The target was the tellurium resistance protein TehB from Sulfurimonas sp.

Target sequence: MQEDKQRWNDRYLDNPMPQSVSPLLEKYIGHAKVGQAIDVACGTGRNTHFLADLGFHVDAVDISDYALERVKNSSTIKKIDTDLDKYNLAPNKYDLIVNVNYLNRRLVSQMKDALKSGGVLVFETFIVAHGDFNLPTTNLDYLLRKNELLHSFIGLNIIYYEERVDVNLRGEKIKVASLVAKKA

Starting minibinder: SPEAEETRRALEQIVRARAAAEAAEGTEDSRLVLDLSPFPARFARSALMEALGMNVGELERYLASQ

The predicted pose of the binder on its target:
């Protein structure tokens, strides 16, 4: 697990990372009650900061201490430096769960349980792709399959689902799945 | 019934979106978009559950039989 921390720290050093709020989160934030939020694999905090500015109390979770150092210190942001392979989400805690550019399938069922009634999930990450597409990681366990994100959360009330070809910060083609859902 | 008709309308939207995505498959324009916000949640969910496991052709035949 210390080796995983070092690899994630190295990725933040070696790769351009998005610095502005996720467009998906920004577009759909109005569906969420302002309250308790978690930013899963928050990186340097672009989404965490957006949520805190709106009045959310945010659990900002990442394995990278390098990334968490760049998250602002605030009374409404709780920085959690932990391995997400071992972290567990408390049930019935969150008005909003944000998961962007990360995949841990172990957490899927926990995310559903961790949402409060009326809680919102915003989830966007990469789909495995072939041919002239860029794979953002060599570890395919971090990549969705076609339709997987929709099927994983089909029990929630789906507000929006998209699968698309997109372009990363280096101009390379990628595939992305985006989901917004609400717990009854 | 009104409930069945609302679910049918959501299914038609899902079929249309999937057909468009299949037609564009392999191109830079390849995109599946399901904006279900216009439908009451229970009907959108029912339509999605019925659409699971059926391809576009099967869904089109199913809708025609309704």
């Amino acid at each position: 697990m210390q080796e995983d921390k070092q690899r994630w720290n190295d990725r933040y050093l070696d790769n351009p990372m998005p610095q502005s709020v996720s467009p998906l989160l920004e577009k759909y934030i109005g569906h969420a009650k302002v309250g308790q939020a978690i930013d899963v694999a928050c990186g340097t905090g672009r989404n965490t900061h957006f949520l805190a500015d709106l009045g959310f109390h945010v659990d900002a979770v990442d394995i990278s201490d390098y990334a968490l150092e760049r998250v602002k210190n605030s009374s409404t942001i709780k920085k959690i430096d932990t391995d997400l392979d071992k972290y567990n989400l408390a049930p019935n805690k969150y008005d909003l769960i944000v998961n962007v550019n990360y995949l841990n399938r172990r957490l899927v069922s926990q995310m559903k349980d961790a949402l409060k009634s009326g809680g919102v999930l915003v989830f966007e990450t990469f789909i495995v792709a072939h041919g002239d597409f860029n794979l953002p990681t060599t570890n395919l366990d971090y990549l969705l399959r076609k339709n997987e994100l929709l099927h994983s959360f089909i029990g929630l009330n789906i507000i929006y689902y998209e699968e698309r070809v997109d372009v990363n910060l280096r101009g390379e083609k990628i595939k992305v799945a985006s989901l917004v859902a609400k717990k009854a | 019934s009104p409930e069945a008709e609302e679910t049918r309308r959501a299914l038609e939207q899902i079929v249309r979106a999937r057909a468009a995505a299949e037609a564009a498959e392999g191109t830079e324009d390849s995109r599946l978009v399901l904006d279900l916000s216009p439908f009451p949640a229970r009907f959108a969910r029912s339509a999605l559950m019925e659409a699971l496991g059926m391809n576009v052709g099967e869904l089109e035949r199913y809708l025609a039989s309704q």

All structures and binding effects described here were computed, not measured.

The first candidate carried E28L, L32V, L34A and R45Q. In the starting binder, loop residue E28 lay against target K173, strand residues L32 and L34 packed against target Y161, and R45 in helix 2 grazed the target's I154–N157 stretch. By the score, the candidate was far inferior to its parent, the best design so far. It had no reliable pose, possibly because shorter strand side chains covered Y161 poorly.

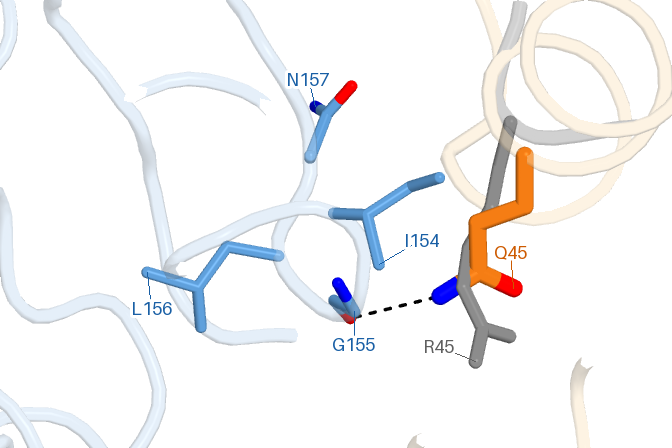
R45Q beside target I154, G155, L156 and N157, with the old side chain gray, the new one orange and target residues blue. In every panel, a dashed line is a polar contact in that particular model; the discussion ignores those that don't recur across predictions.

The next candidate combined E3D, A41P, E60R and A64R. Of these helical binder positions, only A41 steadily touched the target, at N157. The result was superior by the score and became the parent. P41 kept that contact, and binder R31 gained packing against target R164. Proline may have stiffened the beginning of helix 2, though its effect was not isolated.

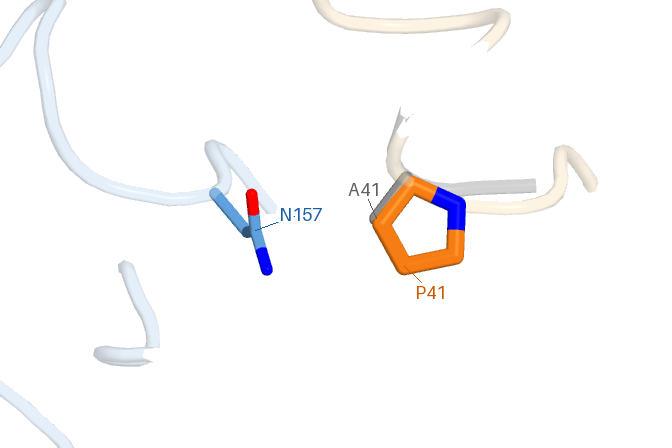
A41P next to target N157.

E28Q, L34G, L36Y and L52S came together. Binder E28 formed a salt bridge with target K173, while L34 and loop residue L36 made backbone hydrogen bonds to target Y161 and I159. L52 in helix 2 rested on target L150, H151 and I154. This set proved far inferior by the score and could not be placed with confidence. Glycine may have loosened the strand, and serine offered little nonpolar surface.

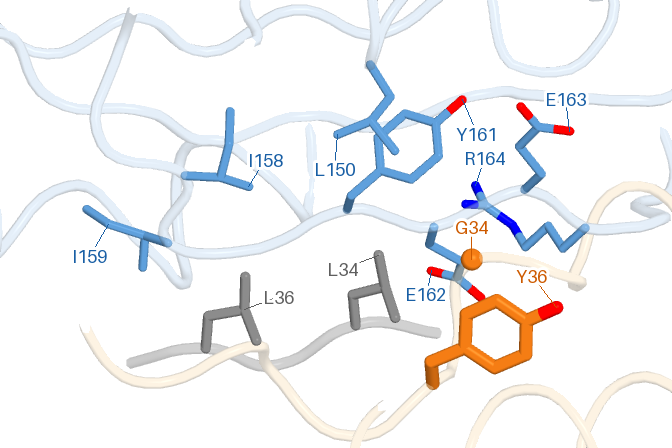
L36Y and L34G overlaid on the parent's pose, near target I158, I159 and Y161.

Another candidate introduced R31E, L34F, L36A and P41D. On the binder's strand, R31 paired with target E162, while L34, L36 and P41 met target Y161, I158 and N157, respectively. By the score it was far inferior, and no dependable complex emerged. Placing glutamate opposite E162 plausibly turned attraction into repulsion, and resizing the leucines may have spoiled their fit.

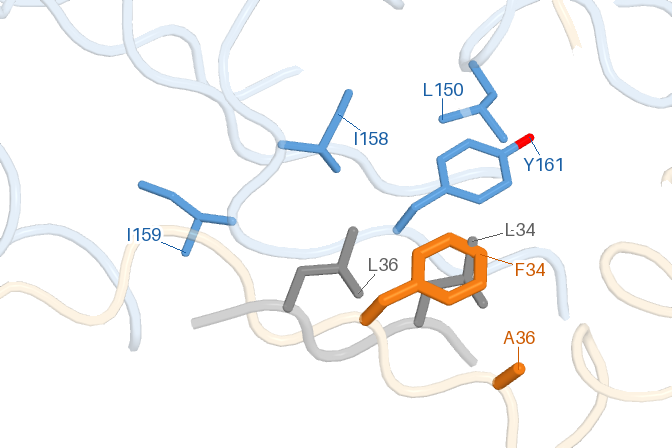
L34F and L36A with target L150, I158, I159 and Y161.

The swaps E22G, E28R, R31F and L36Q followed. Binder E22 in helix 1, E28 and R31 had formed salt bridges with target K146, K173 and E162, respectively, and L36 had leaned on target I158. The candidate was far inferior by the score. Its placement was uncertain, perhaps because the new side chains no longer complemented those target charges.

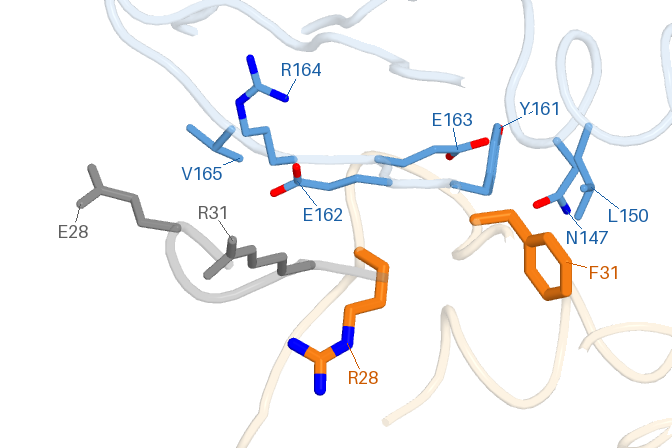
E28R and R31F superimposed on the parent's pose, near target E162, R164 and V165.

L32I, V33Y, D35K and L48M altered the strand and helix 2. The binder's strand residues had covered target Y160, Y161 and E162, and L48 had sat among target L150, I154 and I158. Far inferior by the score, this candidate lacked a trustworthy pose. Isoleucine and tyrosine generally suit strands, so side-chain fit or the reversed charge at 35 seemed likelier causes than strand preference.

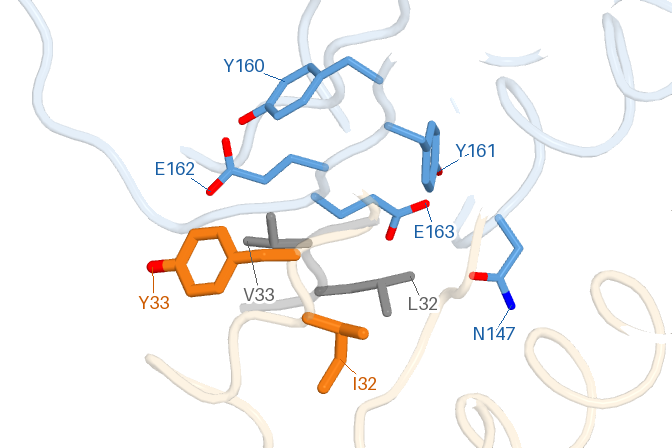
L32I and V33Y beside target Y160, Y161, E162 and E163.

Next came D3E, A19L, E22D and E28A. Binder D3 and A19 in helix 1 had no lasting target contact, whereas E22 and E28 paired with target K146 and K173. The outcome was far inferior by the score, with the binding mode unresolved. Alanine could not form a salt bridge, and the shorter aspartate may have reached K146 less easily.

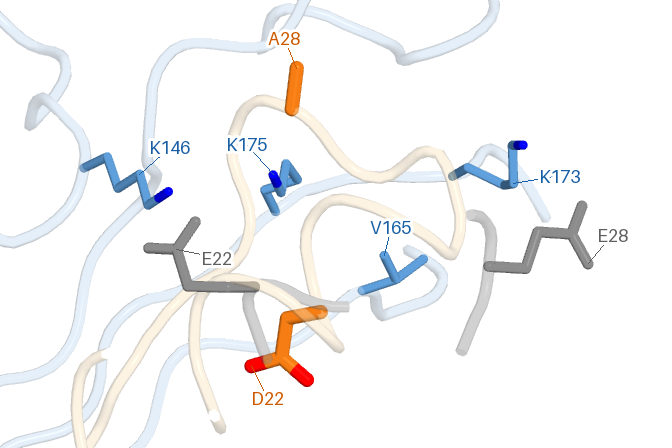
E28A and E22D laid over the parent's pose, with target K146 and K173.

L34M, D35L, S37F and L52T were then combined. Binder L34 and D35 touched target Y161 and Y160, the backbone of loop residue S37 bonded to target I159, and L52 met target L150, H151 and I154. By the score, the candidate was far inferior. No convincing pose was found. Threonine, shorter than leucine and less suited to helices, may have contributed.

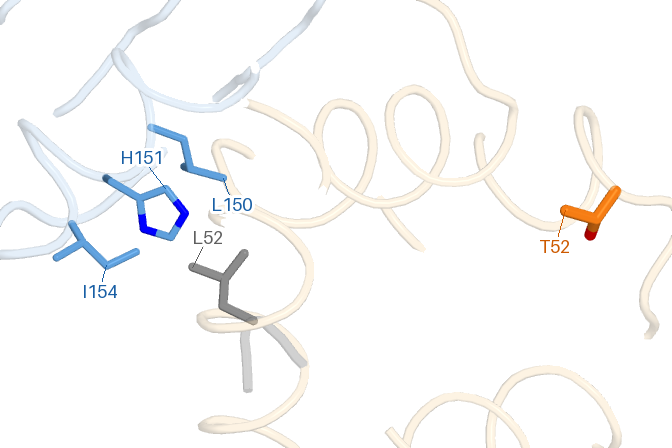
L52T overlaid on the parent's pose, facing target L150, H151 and I154.

A further candidate bore E25M, R31K, S37G and L52I. Binder loop residue E25 had paired with target K146, and R31 with target E162. S37 had bonded to target I159, and L52 had packed around target H151. This combination was far inferior by the score and had no well-defined placement. A lost charge, a floppier loop or the altered reach at 31 and 52 could each have been responsible.

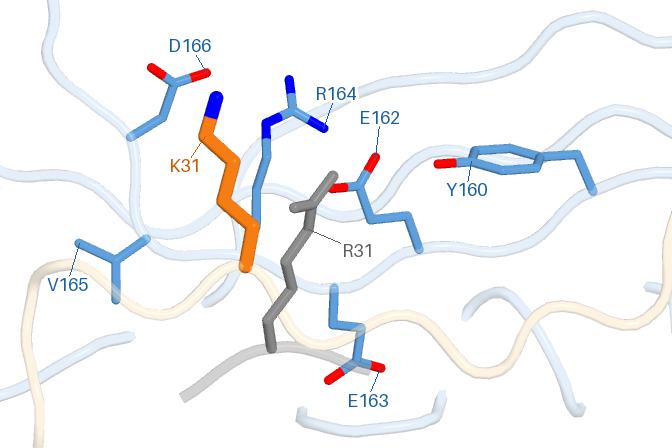
R31K superimposed on the parent's pose, near target E162 and R164.

R18M and M49R were tried as a pair. Binder R18 in helix 1 had no persistent target contact, and M49 in helix 2 lay against target I154. The pair was far superior by the score and was carried forward. M18 brushed target L150, and R49 still packed against I154, presumably through its nonpolar stem. Elsewhere, binder L34 reached target L150, R45 hydrogen-bonded to the backbone of I154, and L52 exchanged I154 for target N147. This suggested that the helices had settled differently, although neither swap could be credited alone.

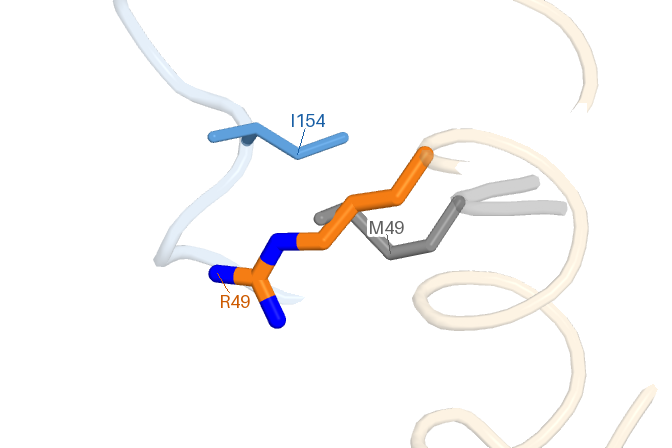
M49R against target I154.

On this new parent, E28L and L32I were made. Binder E28 had a salt bridge to target K173, and L32 packed against target Y161 while bonding to the backbone of target E163. By the score the result was far inferior, and its pose was unreliable. Leucine could not pair with the lysine, and isoleucine's branch near the backbone may have fitted Y161 poorly.

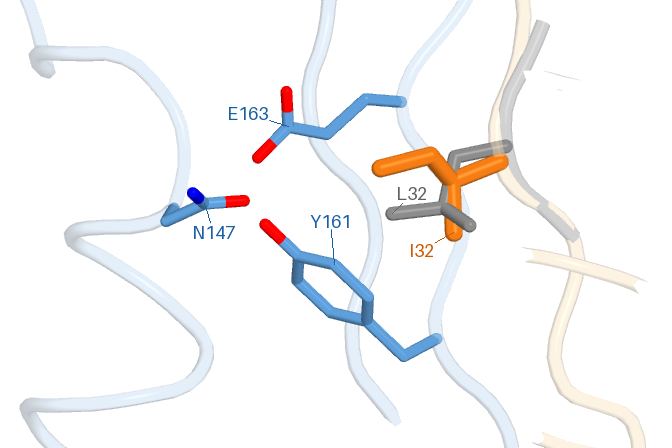
L32I with target N147, Y161 and E163.

S37L and P41A changed the binder residues that bonded to the backbone of target I159 and touched target N157. This candidate was inferior by the score. L37 retained the bond and added packing against target H31 and I159, and A41 still met N157, but binder R45 lost its bond to target I154. The added packing apparently did not offset that loss or the removal of proline.

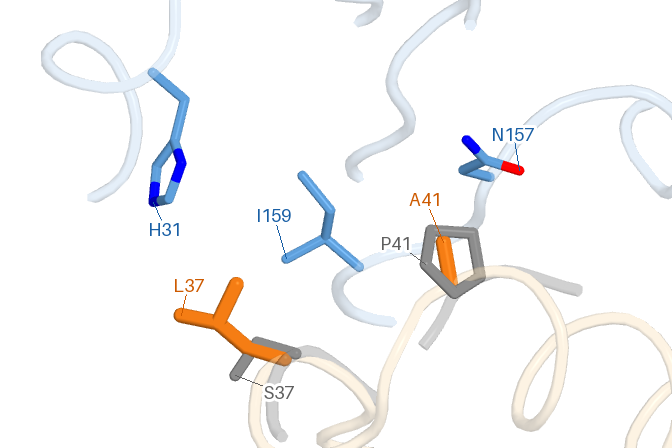
S37L and P41A near target H31, N157 and I159.

L32H, S37I, R49D and L52Q followed. Binder L32 and S37 had bonded to the target strand's backbone, R49 had covered target I154, and L52 had contacted target N147, L150 and H151. The set was far inferior by the score, leaving no credible pose. Histidine, aspartate and glutamine probably made poor substitutes where nonpolar carbon chains had packed.

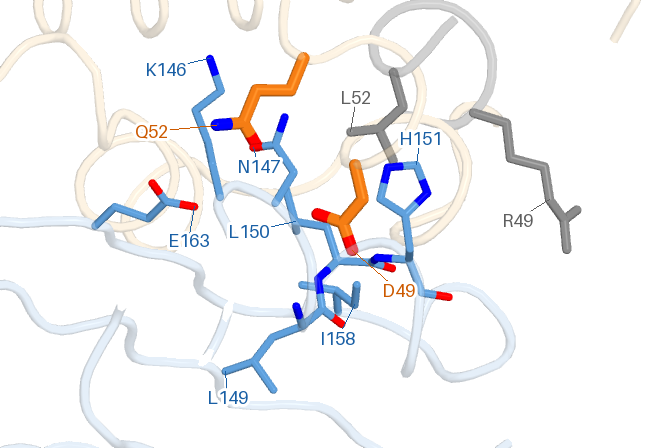
L52Q and R49D laid over the parent's pose, near target N147, L150 and H151.

Another candidate joined E28Q, D35E, S37H and L52I. In the parent, E28 paired with target K173, D35 skimmed target I159 and Y160, S37 bonded to I159, and L52 met target N147, L150 and H151. It was far inferior by the score. Q28 only grazed target V165, and I52 touched target H151 and I154. Binder L34 lost target L150, and R45 lost its bond to I154. E35 packed against Y160 and H37 against I159, keeping the backbone bond, but the missing salt bridge and altered helix contacts seemingly outweighed these gains.

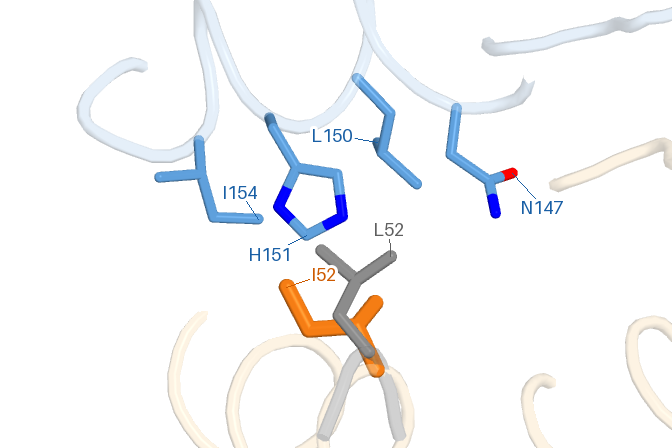
L52I among target N147, L150, H151 and I154.

E12I and Q13Y in helix 1 were combined with P40R in a loop and G53R in helix 2. None of the old binder residues touched the target steadily. The candidate was superior by the score, and its swaps were kept. The new residues made no steady contact either, and binder L34 lost target L150, so the contacts did not explain the gain.

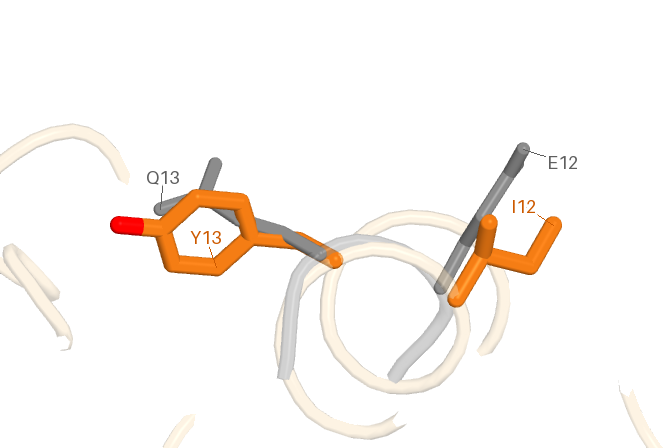
E12I and Q13Y, with no target residue near enough to be drawn.

That candidate was the best overall, far superior to the start by the score, with a confidently predicted interface. It carried E3D, E12I, Q13Y, R18M, P40R, A41P, M49R, G53R, E60R and A64R.

Final minibinder: SPDAEETRRALIYIVRAMAAAEAAEGTEDSRLVLDLSPFRPRFARSALREALRMNVGELRRYLRSQ

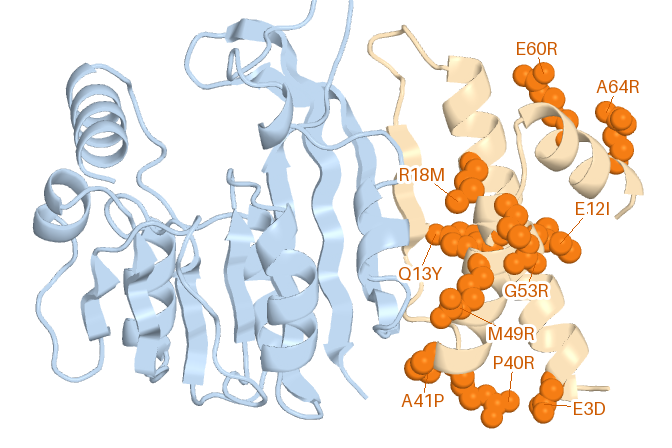
The final complex, with the target pale blue, the binder pale orange and side chains that differ from the start as orange spheres.

The predictions favored a binder whose L32, L34 and L36 paired backbone to backbone with target E163, Y161 and I159. These leucines covered target Y161 and I158, while V33 lay against target Y160 and E162. Around the strand, the preferred charges were complementary: binder glutamates at 22 and 25 for target K146, glutamate at 28 for target K173, and arginine at 31 for target E162.

In binder helix 2, the predictions favored leucines at 48 and 52 around target L150, long arginines at 45 and 49 over target I154, and proline at 41 beside target N157. They disfavored candidates that removed the charge pairs or replaced the interface leucines, even with isoleucine. Because swaps always came in groups, each preference remained an inference, but every gain left the strand and salt-bridging residues intact and changed positions at the edge of the interface or beyond it.